Side-chain substitutions in a minibinder against a G/U mismatch-specific uracil-DNA glycosylase

The surface covered by the binder is formed mainly by two helices of the target and the loops that follow them, with a strand at one edge. The target is the G/U mismatch-specific uracil-DNA glycosylase from Schleiferiaceae, and the binder is a 63-residue protein with two helices. All structures and effects on binding described here come from computation, not from laboratory measurement.

Target sequence: MSVKVYHRFNPFIPPGIKILIIGTFNPDVPCNAAHFYYSRPQNHFWRILPAVYDYPNLKKASPAEKQNFLSIHHIGLADLILSVNVETGCECNFSDQYLDDKVLEWFPVEKAILNHPTLKLVAFTRKSFEKIPAIRHRIHQVKSTCQSASIAFAFLPTPSRGITDQKLLDWKNVLNI

Starting binder: MVAFLDNESPEQRAAIPIGLEMRRALREASDSINGKETEALREMKARYFRFLRESGLEFYADQ

Predicted structure:
């Protein structure tokens, strides 16, 4: 038996974006503590991204404050997956390896690119694709689309887990456009 | 949804590469004048977004 699980959040793509940062998924289930993109306690996105712009840590900021920061810097957020069909009782398994062969709906990145002609960079918040062939294939399609549209494409080291000076430098280098 | 993955008609799928080419031309024109708003650039934008609308390729994140 299976159950459909939707993404919890709408994409946040304000007009005039220059950068679109894409993650994997954010399931709309009670065991997911996130109130916005990258807002789980162990995620450092809201320290790393503001630091790129010499701005204070936004981890405790409201979703509206986070959205204002993104708008000011012309940054959009989306995830690659809109919905999955998972086994009943496995709704809290958030691993990309589990979800990889269960995707029902992908985010329409091509349409997002077409509707945002100011976009110059698409970045994905993961560098490795071991044991996730469907996600790998989808992101390669996105990269190919970016090449056709003369949009830069880059991988970012994951904002989850630890912070290092090298990770901050990598984020600064990718996002310096 | 898997049925949702067929939501693009053959006509829409064929229009994507055309739209990407028009998008590239629009950005090249805008970059050549440092993004200054001219009548020519405004008309290119209007034709571009009309093409997207007529091809069923519009996307709005906050619908």
């Amino acid at each position: 038996m299976s159950v459909k699980v939707y993404h919890r959040f709408n994409p946040f793509i304000p007009p005039g974006i220059k950068i679109l940062i894409i993650g994997t998924f954010n399931p709309d289930v009670p065991c997911n503590a996130a109130h916005f993109y990258y807002s789980r306690p162990q995620n450092h996105f809201w320290r790393i991204l503001p630091a790129v712009y010499d701005y204070p840590n936004l981890k405790k900021a409201s979703p509206a404050e986070k959205q204002n920061f993104l708008s000011i810097h012309h940054i959009g957020l989306a995830d690659l997956i809109l919905s999955v069909n998972v086994e009943t009782g496995c709704e809290c398994n958030f691993s990309d390896q589990y979800l990889d062969d269960k995707v029902l709906e992908w985010f329409p990145v091509e349409k997002a690119i077409l509707n945002h002609p100011t976009l110059k960079l698409v970045a994905f918040t993961r560098k490795s694709f071991e044991k996730i062939p469907a996600i790998r294939h989808r992101i390669h399609q996105v990269k190919s689309t970016c090449q056709s549209a003369s949009i830069a494409f880059a991988f970012l080291p994951t904002p989850s887990r630890g912070i290092t000076d090298q990770k901050l430098l990598d984020w600064k280098n990718v996002l310096n456009i | 949804m898997v049925a949702f993955l067929d939501n693009e008609s053959p006509e829409q799928r064929a229009a994507i590469p055309i739209g990407l080419e028009m998008r590239r031309a629009l950005r090249e024109a805008s970059d050549s004048i440092n993004g200054k708003e001219t009548e020519a650039l405004r008309e290119m934008k209007a034709r571009y977004f009309r093409f997207l609308r007529e091809s069923g390729l519009e996307f709005y994140a906050d619908q």

The starting design is the initial running best. Each variant is made from the running best and compared with it, and substitutions always refer to the binder.

The first variant, L57F with A61K, is predicted to bind far more weakly. In the loop after the binder's second helix, Leu57 lies against target Leu114 and makes a backbone hydrogen bond to Asn115, while Ala61 meets target Pro11 and Ile13. The variant cannot be placed reliably. Either a bulky ring or a long charged chain may fit these nonpolar sites poorly.

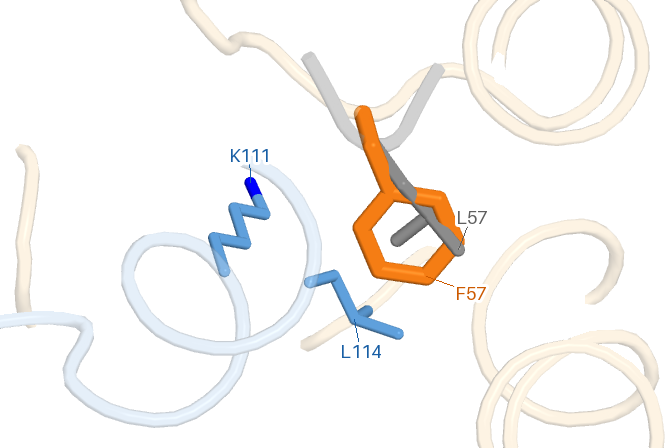
L57F laid onto the earlier pose near target Lys111 and Leu114, with the old side chain gray, the new one orange and target residues blue. Here and below, any dashes link polar atoms that lie close in one sampled model; some don't hold up in repeat predictions, and the text doesn't count them.

L26F with F49Q gives a poorer predicted binder. Binder Phe49, in the second helix, rests on target Pro117, which Leu26 in the first helix only grazes. Neither replacement keeps a consistent contact, and the binder sits differently. Losing an aromatic ring against the proline is a plausible cause.

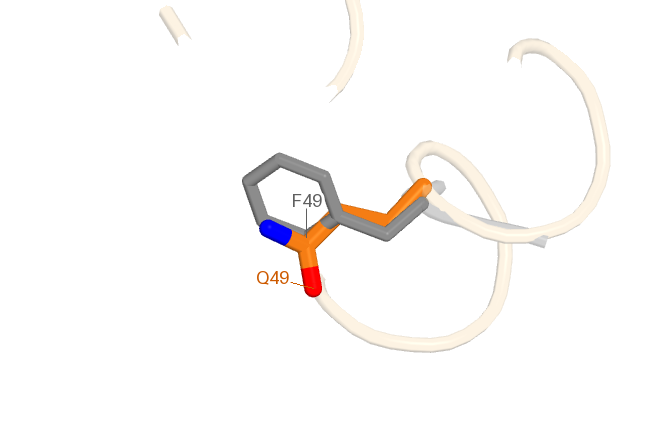
F49Q, with the old binder laid onto the new pose and no target residue close enough to draw.

For R23F with R27L, the predicted effect is strongly negative. Both arginines lie in the binder's first helix. Arg23 hydrogen-bonds to the backbone of target Ile113, His116, Pro117 and Leu119, and Arg27 to that of Leu119. Nonpolar side chains cannot donate such bonds, which may explain why no dependable complex emerges.

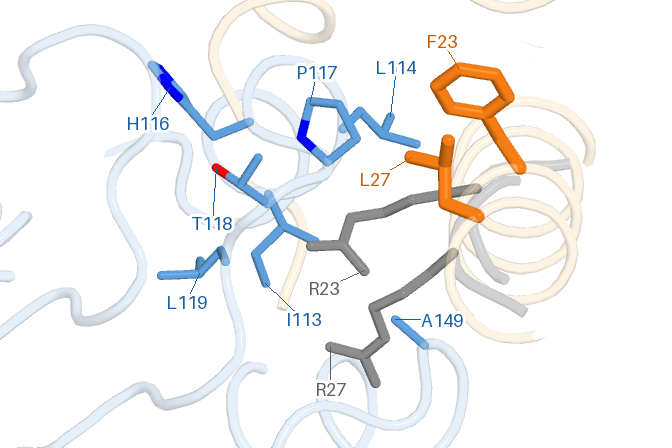
R23F and R27L laid onto the earlier pose beside target Ile113, Leu114, His116 to Leu119 and Ala149.

Combining R23H and L26I is predicted to impair binding severely, with no trustworthy placement. Histidine can donate hydrogen bonds, but probably lacks the reach to replace binder Arg23 at the end of the target helix. Binder Leu26 has only a marginal contact with target Pro117, so the arginine is the likelier cause.

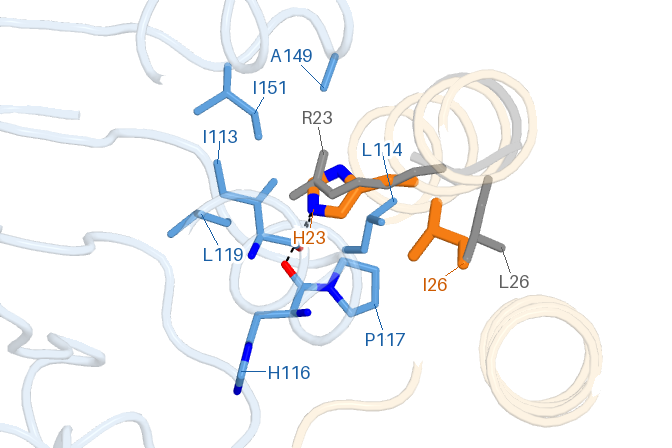
R23H and L26I near target Ile113, Leu114, His116, Pro117, Leu119, Ala149 and Ile151.

V2I with E8V leaves predicted binding essentially unchanged. Position 2, in the binder's N-terminal loop, has no stable contact with either side chain. Val8 loses the salt bridge from Glu8 to target Lys111 but still touches that lysine, which binder Leu57 now also meets. The salt bridge appears dispensable.

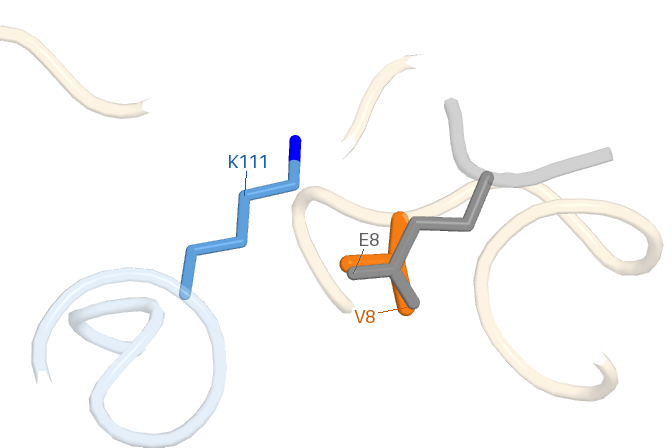
E8V beside target Lys111.

The variant with I16Q and R23E is a much poorer predicted binder. Binder Ile16, in the first helix, only brushes target Leu114. Glutamate at position 23 would offer a negative charge to backbone carbonyls that presumably want a hydrogen-bond donor, and the binder's position becomes uncertain.

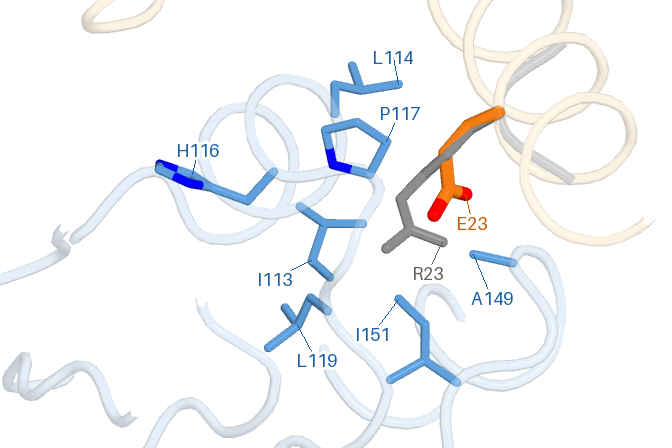
R23E laid onto the earlier pose among target Ile113, Leu114, His116, Pro117, Leu119, Ala149 and Ile151.

L20I with F59L is predicted to bind more tightly and becomes the running best. In the binder's first helix, Ile20 keeps the contact with target Leu114 and exchanges Thr145 for Ser148 and Ala149. In the C-terminal loop, Leu59 gives up target Phe107 and Pro108 but retains Lys111, Ala112 and Asn115, including the backbone hydrogen bond to Asn115. These aliphatic shapes may seat the binder more snugly, though neither can be credited separately.

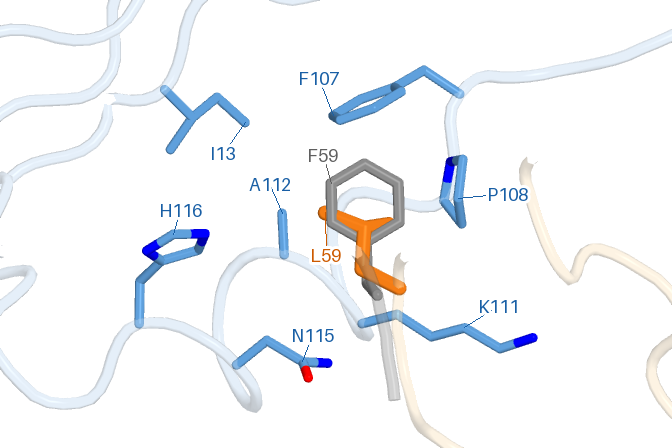
F59L beside target Ile13, Phe107, Pro108, Lys111, Ala112, Asn115 and His116.

E8Q with R24H is predicted to bind much more weakly. In the new running best, binder Glu8 is only loosely near target Lys111, while Arg24 in the first helix hydrogen-bonds to Ser150 and the Ser148 backbone and touches Ala149. The variant moves elsewhere, with His24 at target Lys4 and Tyr6, and Gln8 faintly contacting Cys31 and Cys92. The move suggests a weakened hold on the original site.

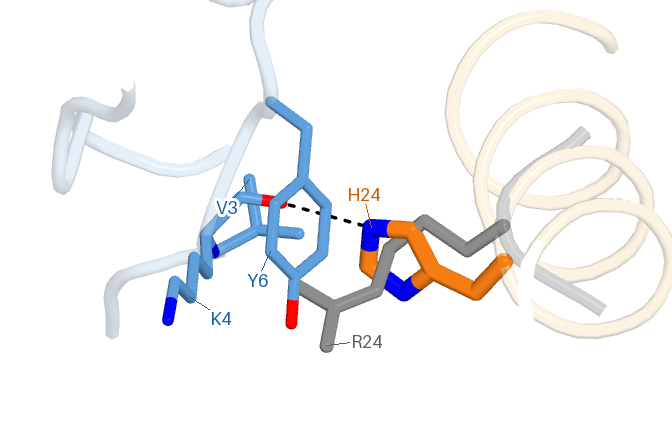
R24H near target Val3, Lys4 and Tyr6, with the old binder laid onto the new pose.

The predicted effect of F49H with L52V is negative. On the binder's second helix, Phe49 covers target Asn115 and Pro117, and Leu52 covers Leu114 and Asn115. The smaller replacements make only glancing contacts, and binder Arg24 loses its bond to the target Ser148 backbone. This face seems to need enough nonpolar bulk to reach the target.

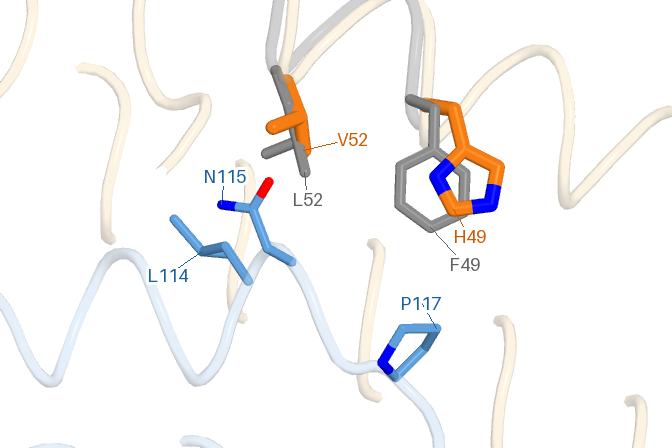
F49H and L52V opposite target Leu114, Asn115 and Pro117.

L57I with L59F yields a far poorer predicted binder. Binder Ile57 keeps target Leu114 and the backbone bond to Asn115, and adds Lys111. Phe59, however, retains only Lys111, and as the binder shifts, its Phe49 and Leu52 also lose Asn115. Phenylalanine reached Asn115 in the starting design, so the trouble may lie in combining it with Ile57 or Ile20.

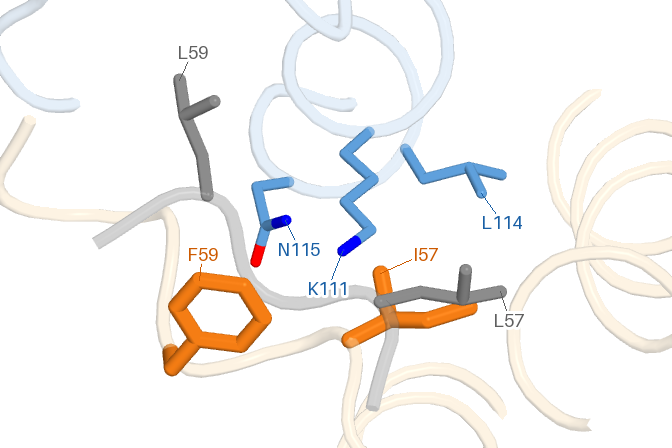
L59F and L57I near target Lys111, Leu114 and Asn115, with the old binder laid onto the new pose.

L5F with R24H is predicted to impair binding. Binder position 5, in the N-terminal loop, makes no lasting contact before or after. His24 keeps the bond to the target Ser148 backbone but not that to Ser150. Despite gains elsewhere, binder Ile20 loses target Leu114, and Arg27 loses its bonds to the Leu119 and Ser150 backbone. Both histidine variants at position 24 fare worse, suggesting that a short ring suits it poorly.

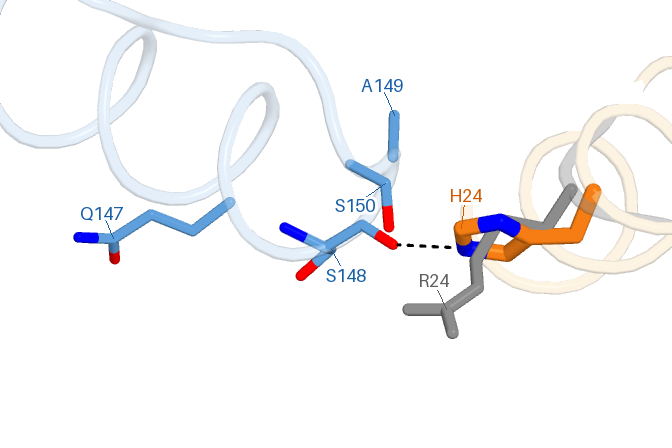
R24H beside target Gln147, Ser148, Ala149 and Ser150.

F4S with R24K is predicted to improve binding and is carried forward as the running best. Binder Ser4 lightly touches target Trp106, where Phe4 had no consistent partner. Lys24 preserves the Ser148 backbone bond and the Ala149 contact, and binder Leu26 now settles against target Pro117. Lysine also forgoes the Ser150 bond, so that loss alone is unlikely to explain the histidine results. A flexible cation may suit this helix end, or removing an unused ring may help.

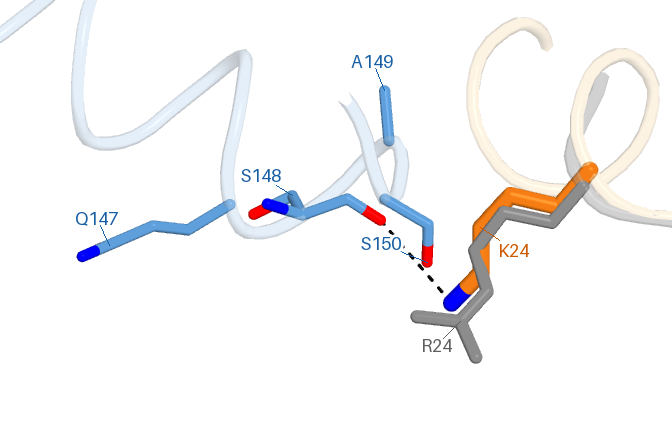
R24K beside target Gln147, Ser148, Ala149 and Ser150.

With A3E and L5Q, the predicted effect is neutral. In the running best, binder Ala3 touches target Trp106 and Leu5 touches Gln141. Glu3 has no persistent partner, and Gln5 merely skims the target strand from Leu104 to Trp106. These peripheral contacts appear to contribute little.

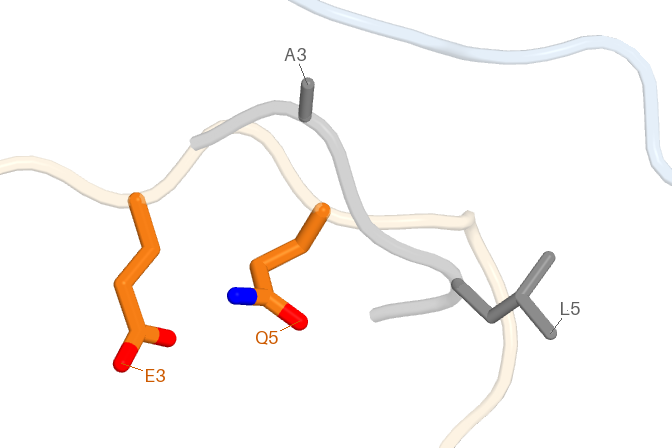
L5Q and A3E, with the old binder laid onto the new pose and no target residue close enough to draw.

E58N with Y60Q is predicted to bind more weakly. In the binder's C-terminal loop, position 58 stays at the fringe of target Asn115, but Gln60 fails to reproduce the hydrogen bond from Tyr60 to target His116. Binder Ile20 also loses target Leu114. The reach and rigidity of tyrosine may be what is missed.

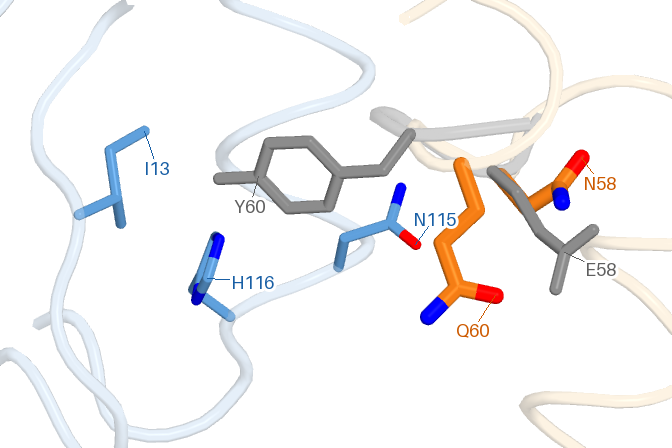
E58N and Y60Q near target Ile13, Asn115 and His116.

R27H with Y48F is predicted to impair binding greatly. Binder His27 keeps the bond that Arg27 now makes to the target Pro117 backbone, without the like charge near Lys120. Phe48, in the second helix, still touches target Leu114 but lacks the hydroxyl that bonded to its backbone. Binder Arg23 also loses target Ile113 and its bond to His116, while gaining one to Ala149. The hydroxyl may help align this network, although its effect is not isolated.

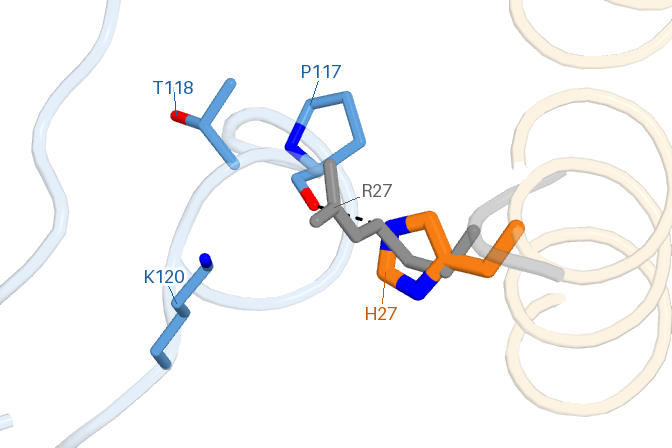
R27H beside target Pro117, Thr118 and Lys120.

For L5A with L52F, the predicted effect is sharply negative, and the complex cannot be modelled with confidence. Binder Leu5 contacts target Gln141, but that contact was lost earlier without evident cost. Crowding is therefore suspected where the larger Phe52 replaces Leu52 against target Leu114 and Asn115.

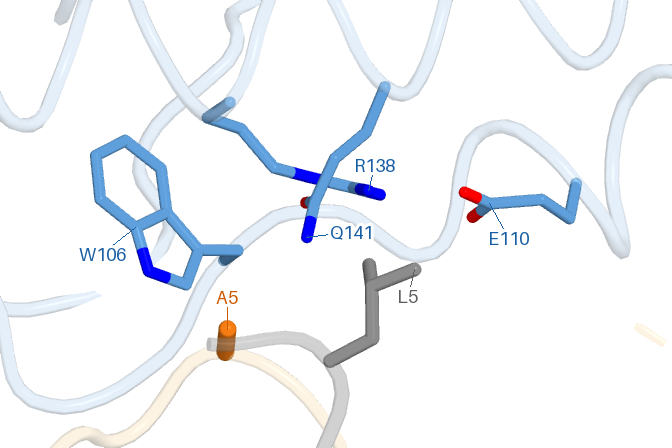
L5A near target Trp106, Glu110, Arg138 and Gln141.

The variant carrying I16A and L26M is predicted to bind far more weakly and adopts no reliable arrangement. Binder Ile16 lies against target Glu110, and Leu26 against Pro117. Alanine removes bulk and methionine adds flexibility, but these modest contacts do not readily explain so large a loss.

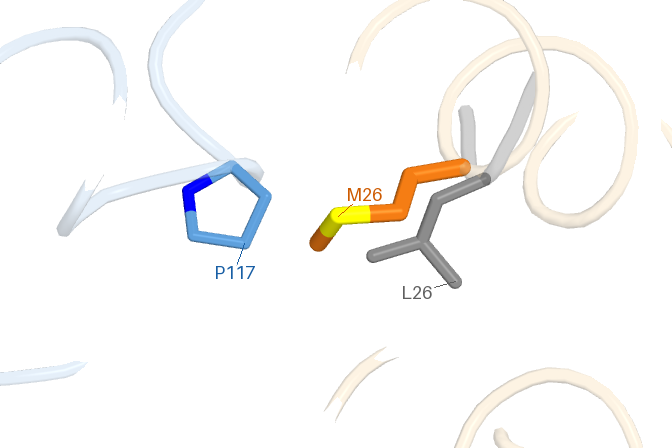
L26M laid onto the earlier pose beside target Pro117.

The best design overall carries F4S, L20I, R24K and F59L. It is a far better predicted binder than the starting design, and its interface is modelled with confidence.

Final binder: MVASLDNESPEQRAAIPIGIEMRKALREASDSINGKETEALREMKARYFRFLRESGLELYADQ

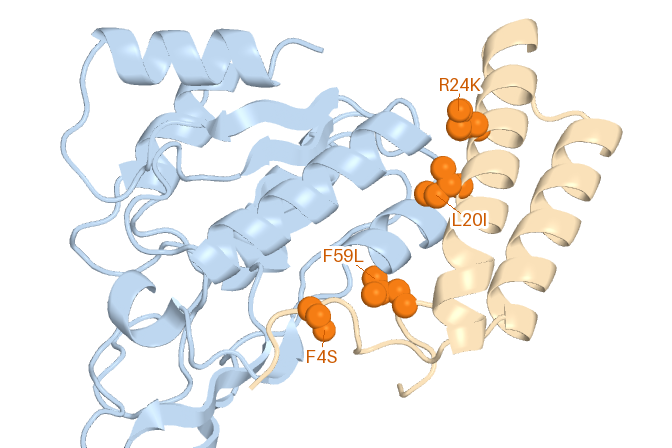
The final complex, with the target pale blue, the binder pale orange and side chains that differ from the start as orange spheres.

Because the substitutions come in pairs, preferences at single positions remain inferences. The predictions favor a binder that supplies hydrogen-bond donors to the exposed backbone of target Ile113 to Leu119, through arginines at binder positions 23 and 27 and tyrosine at 48. They also favor lysine at 24, facing target Ser148, and tyrosine at 60, facing His116. Around target Leu114, Asn115 and Pro117, they favor closely fitted nonpolar side chains: binder Ile20, Leu26, Phe49, Leu52, Leu57 and Leu59, with Ile16 retained nearby. The binder's N-terminal loop appears comparatively tolerant. Predicted binding argues against replacing Arg23, placing histidine at 24 or 27, putting smaller or polar residues at 49, changing the size of Leu52, and introducing rings at 57 or 59.